Design review of a minibinder against a DUF4325 domain-containing protein

The target was a DUF4325 domain-containing protein from Sphingobacteriaceae.

Target sequence: MDLMISQVIDGNTAIAPSKGESVHEKIKQALIDQETVILDFTGMELMTTAFLNSAIGQLYAEFSTELLRDKLKIKWISQSDAVLLKKVTDTAKIYFANPADFEGNINERING

Starting binder sequence: DDDDDDDDDDFLEFLLNFNFGSLYRQLLRMAATEEERERVASLMSRAIRRARKYGRKKKVTRKSLWREINRFLSRSPDFNELSELLVRLLRRRR

Every structure and every effect on binding described here was computed, not measured in an experiment.

The first candidate carried Asn19Met, in the binder's first helix. Asn19 had packed on the target's Ala50 and formed hydrogen bonds with Thr49, Ala50 and Asn53. Predicted binding was stronger, and this became the current lead. Met19 gave up those bonds and packed on Ala50 and Asn53, while the binder's Phe18 shifted from Thr49 onto the target's Asn53 and Val88. Burying an amide costs it its bonds to water, so a flexible nonpolar side chain may have suited this spot better.

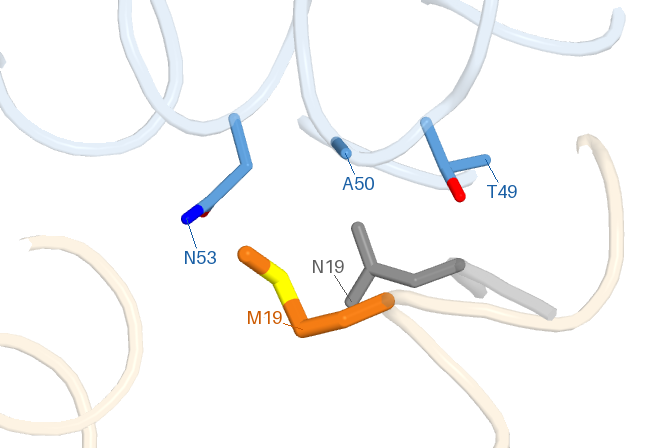
Asn19Met beside the target's Thr49, Ala50 and Asn53, with the old side chain in gray, the new one in orange and target residues in blue. In every panel, a dashed line is a polar contact in that particular model; the description keeps to bonds found in a majority of the models.

Arg94Pro changed the binder's terminal residue, which had formed a salt bridge with the target's Glu45. Predicted affinity was about the same, and the lead kept its arginine. Pro94 had no lasting contact with the target, although the binder's Leu90 now packed on Glu45. An ion pair at a chain end is often mobile and exposed to water, which could explain why it was dispensable.

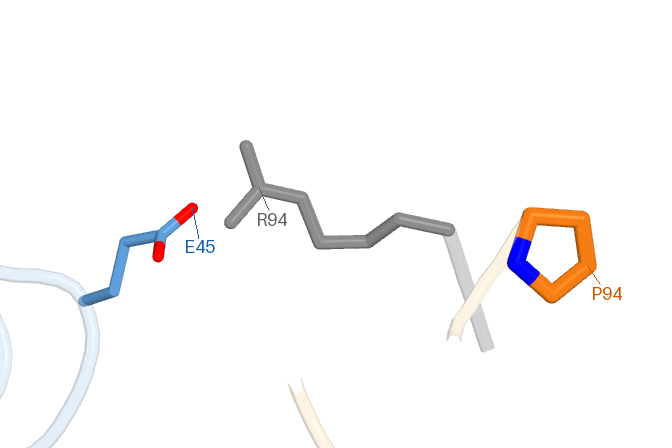
Arg94Pro and the target's Glu45.

In the binder's third helix, Leu73Met replaced a residue that only grazed the target's Pro17. The modelled interface deteriorated, so the mutation was dropped. Met73 packed more closely on Pro17, but the binder's Met19 lost its packing on the target's Asn53. Leucine's branched shape may have mattered more for positioning the binder's helices than for touching the target.

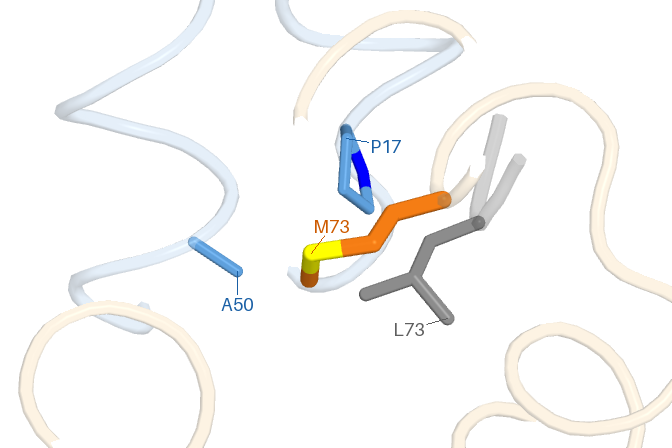
Leu73Met with the target's Pro17 and Ala50.

The next candidate combined Trp66Phe and Asn70Leu, a turn apart on the third helix. In the current lead, Trp66 packed on the target's Asn53, Ala92 and Phe96, while Asn70 hydrogen-bonded to Glu21 and Asn53 and rested on Ser54. Predicted binding was much stronger, and both mutations were carried forward. Phe66 lay against the target's Asn53, Gly57, Gln58, Tyr95 and Phe96, and Leu70 against Pro17, Asn53, Ser54 and Gln58. The smaller ring probably fitted the surface left open by Gly57, with leucine extending the nonpolar patch beside it. Because the mutations arrived together, neither could be credited alone.

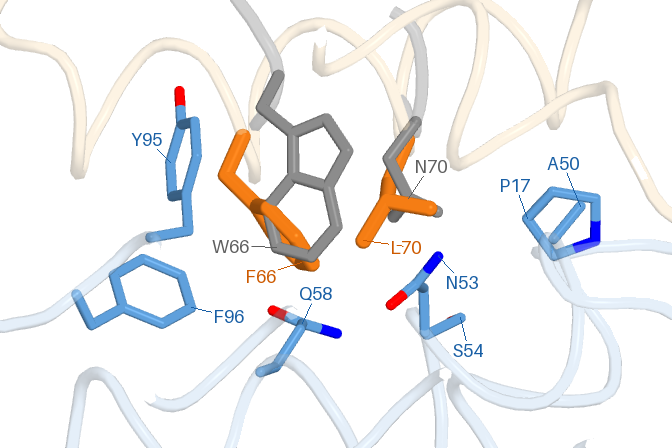
Trp66Phe and Asn70Leu among the target's Pro17, Asn53, Ser54, Gln58, Tyr95 and Phe96.

Ser22Glu altered a first-helix residue that hydrogen-bonded to both the backbone and side chain of the target's Thr49 and packed on Thr49 and Leu84. Predicted affinity was lower, and serine stayed. Glu22 retained only the Leu84 contact, and the binder's Gln26 lost its hydrogen bond to the backbone of the target's Met47. A short hydroxyl side chain apparently fitted this close approach, where a longer, charged one could not make the same bonds.

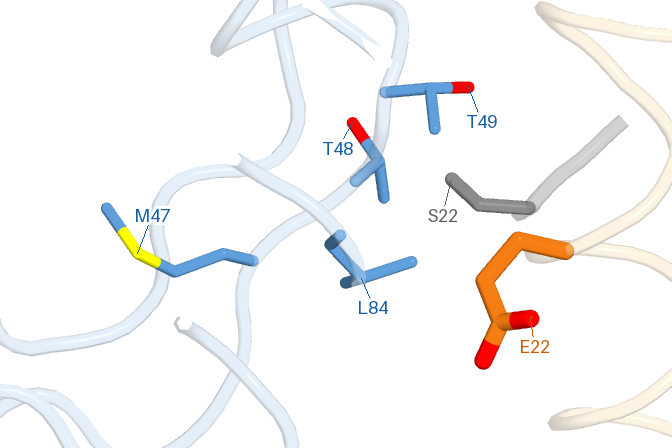
Ser22Glu near the target's Met47, Thr48, Thr49 and Leu84.

Phe66Val exchanged the ring that spanned the target's Asn53, Gly57, Gln58, Tyr95 and Phe96 for a small branched side chain. This candidate had weaker predicted binding and was set aside. Val66 still reached Tyr95 and Phe96 but left the others uncovered. Nonpolar character alone was evidently not enough, and the site seemed to need the breadth of a ring. Valine's lower preference for helices may also have contributed.

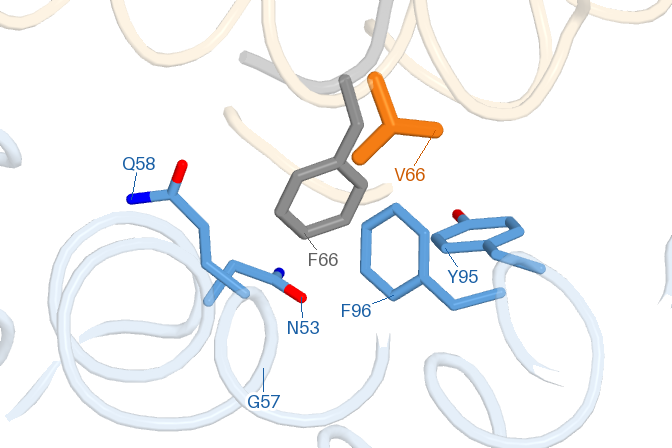
Phe66Val with the target's Asn53, Gly57, Gln58, Tyr95 and Phe96.

On the binder's fourth helix, Leu90His changed a residue that packed on the target's Leu46. The modelled interface improved, making this the current lead. His90 kept the Leu46 contact and added a hydrogen bond to the target's Glu45. Histidine offers both a flat face for packing and a ring nitrogen that can donate a hydrogen bond, a likely match for a place where a nonpolar residue adjoins an acidic one.

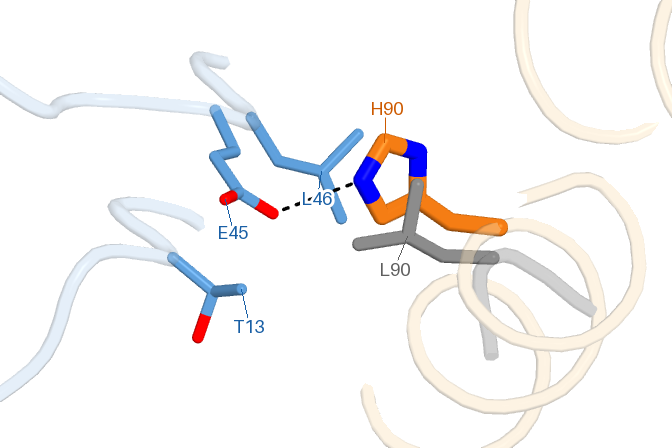
Leu90His beside the target's Thr13, Glu45 and Leu46.

Lys63Glu reversed the charge of a third-helix residue that leaned on the target's Phe96. There was little change in predicted affinity, and the lead retained lysine. Glu63 made only marginal contact with Phe96. Since neither the reversal nor the looser packing mattered much, this position probably lay at the rim of the interface.

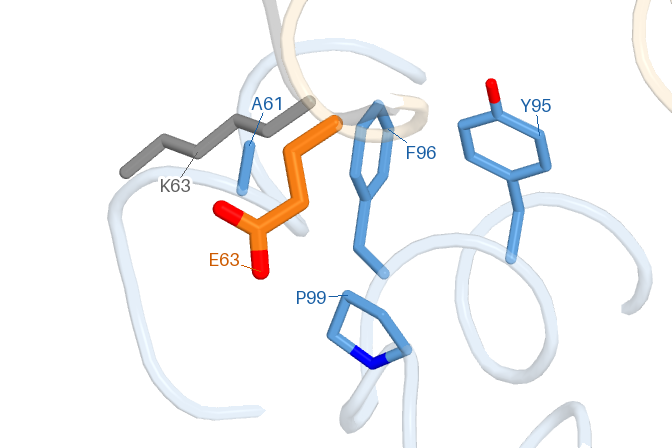
Lys63Glu near the target's Ala61, Tyr95, Phe96 and Pro99.

A turn further along, Arg67His replaced a side chain that hydrogen-bonded to the target's Gln58 and formed a salt bridge with Glu62. Predicted binding held roughly steady, so the mutation was not adopted. His67 lost the salt bridge but kept the bond to Gln58 and also packed against it. Either the ion pair contributed little or the new contacts made up for it.

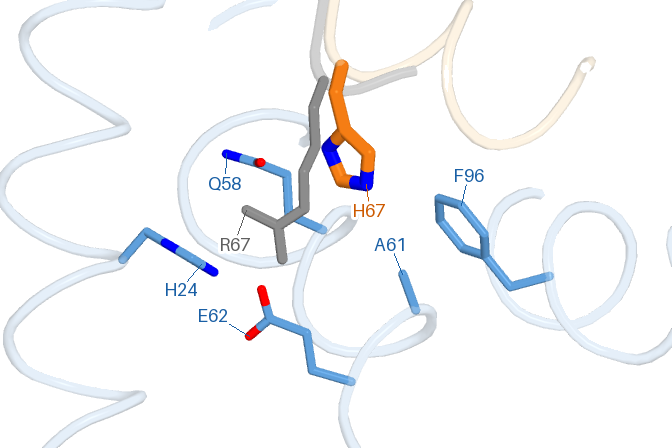
Arg67His with the target's His24, Gln58, Ala61, Glu62 and Phe96.

Leu73Ser put a small polar residue in place of the leucine that brushed the target's Pro17. The modelled interface deteriorated sharply, and the lead was unchanged. Ser73 did pack on Pro17, but the binder's Phe79 lost its contacts with the target's Ile15 and Pro17. Both replacements at position 73 had thus drawn closer to Pro17 while disturbing packing elsewhere. This suggested that Leu73 supported the binder's own structure, a job that serine would do especially poorly.

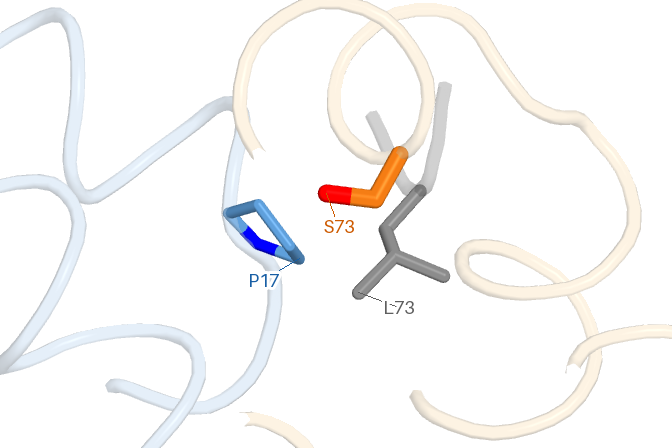
Leu73Ser and the target's Pro17.

The neighboring mutation Ser74Thr added a methyl group to a binder residue that packed on the target's Ser18 and hydrogen-bonded to its backbone. Predicted affinity fell, and the candidate was not kept. Thr74 preserved the packing but not the hydrogen bond. Branching so near the helix backbone restricts a side chain's rotation, and it may have turned the hydroxyl away from its partner.

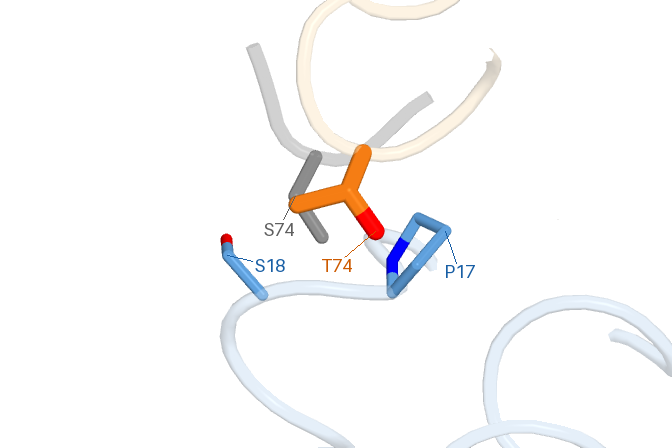
Ser74Thr beside the target's Pro17 and Ser18.

Arg67Lys kept a positive charge at the binder position that engaged the target's Gln58 and Glu62. The modelled interface was essentially as good as before, and arginine remained. Lys67 hydrogen-bonded to Gln58 without forming the salt bridge. Together with the histidine result, this implied that pairing with Glu62 added little. All three side chains bonded to Gln58, so the value of that bond was not established.

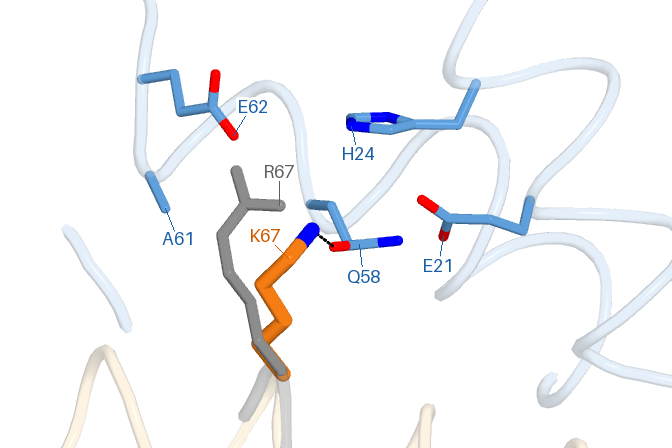
Arg67Lys among the target's Glu21, His24, Gln58, Ala61 and Glu62.

Leu65Tyr enlarged a third-helix residue that was only in glancing contact with the target's Tyr95. Predicted binding was far weaker, and leucine was retained. The binder's Tyr65 touched that residue just as lightly, and its Arg62 gained packing there, so the contacts did not explain the loss. One possibility was that a bulky ring with a polar tip fitted badly between the binder's own helices.

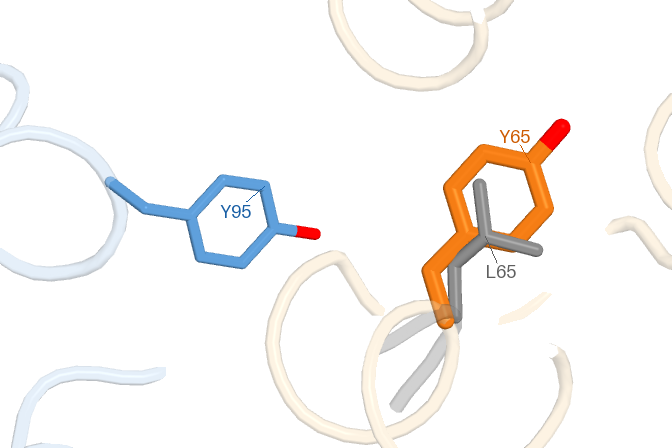
Leu65Tyr and the target's Tyr95.

In the fourth helix, Val87Ala trimmed a binder residue that packed on the target's Thr13. The candidate showed lower predicted affinity and went no further. Ala87 only skimmed Thr13 and Ile15, and the binder's Phe79 also came off Ile15. Valine's bulk probably helped seat this helix against the target loop carrying those residues.

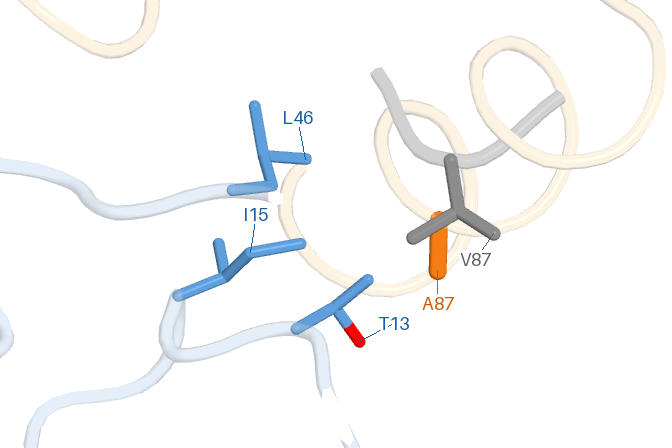
Val87Ala with the target's Thr13, Ile15 and Leu46.

Leu23Gln made a first-helix position polar where leucine had lightly touched the target's Ile15 and Thr48. The modelled interface deteriorated, leaving the current lead in place. Gln23 nevertheless formed hydrogen bonds to the backbone of the target's Met47 and Thr49 and packed on Thr48 and Leu84. Those added contacts could not account for the result. The cost of burying an amide, or of removing a leucine from the binder's own packing, may have outweighed them.

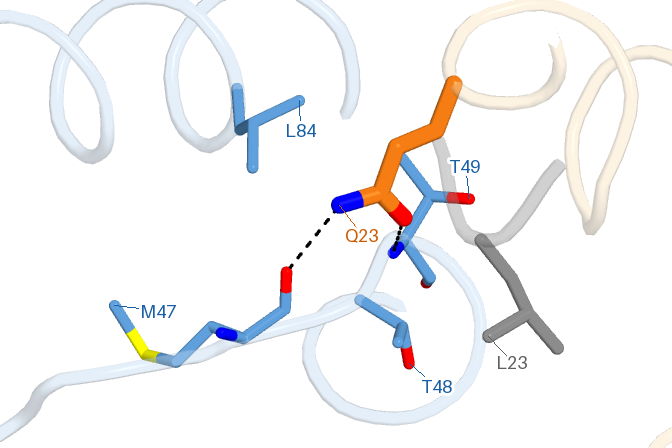
Leu23Gln near the target's Met47, Thr48, Thr49 and Leu84, with the old binder laid onto the new pose.

Phe66Tyr and Leu70Asn were tried together. The binder's Phe66 had covered the target's Asn53, Gly57, Gln58, Tyr95 and Phe96, and Leu70 had packed on Pro17, Asn53, Ser54 and Gln58. Predicted binding weakened, and neither mutation was kept. Tyr66 preserved the ring's contacts and added a hydrogen bond to Asn53, whereas Asn70 packed only on Ser54 and Gln58. The binder's Arg67 also lost its bond to Gln58. The reduced packing at position 70 was a plausible cause, but it could not be separated from the effect of the new hydroxyl at 66.

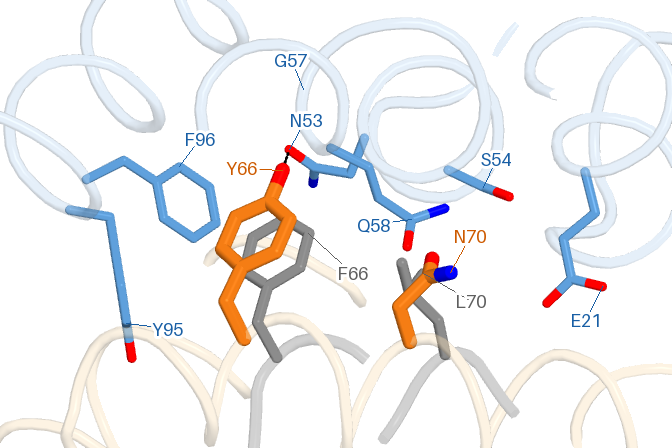
Phe66Tyr and Leu70Asn among the target's Glu21, Asn53, Ser54, Gly57, Gln58, Tyr95 and Phe96.

The best design overall carried Asn19Met, Trp66Phe, Asn70Leu and Leu90His. Its interface was modelled with confidence, and its predicted binding was much stronger than that of the starting binder.

Final binder sequence: DDDDDDDDDDFLEFLLNFMFGSLYRQLLRMAATEEERERVASLMSRAIRRARKYGRKKKVTRKSLFREILRFLSRSPDFNELSELLVRLHRRRR

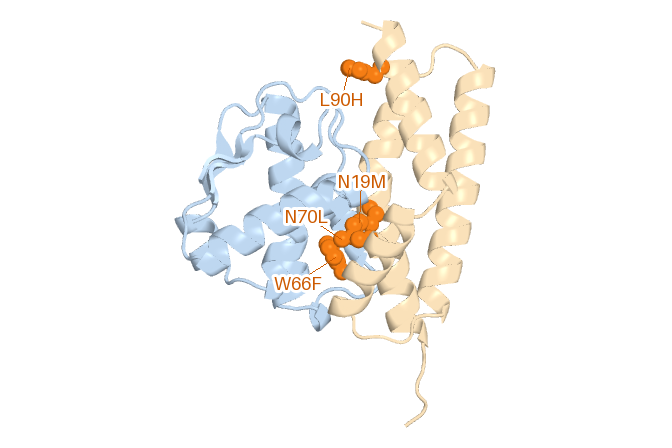
The whole final complex, with the target in pale blue, the binder in pale orange and the side chains that differ from the start as orange spheres.

For this target, the predictions favored nonpolar packing over the helical surface from Ala50 to Gln58 and onto Tyr95 and Phe96, even where the target's own side chains were polar. On the binder, that meant methionine at 19 and phenylalanine at 66 paired with leucine at 70. The binder's Phe11, Phe14, Phe18 and Phe79 also packed on the target, although none was varied. The favored polar contacts were short and specific: serine at 22 for the target's Thr49, serine at 74 for the backbone of Ser18, and histidine at 90 for Glu45 and the adjoining Leu46. Binder positions 63, 67 and 94 tolerated the substitutions tried, and the salt bridges at 67 and 94 appeared optional.

The predictions argued against shrinking the binder's Phe66 or Val87, enlarging Ser22 or Ser74, and making the 66 and 70 pair more polar. They also favored keeping the leucines at 23, 65 and 73, which made little contact with the target yet lowered predicted affinity whenever they were replaced, most sharply with tyrosine at 65 and serine at 73.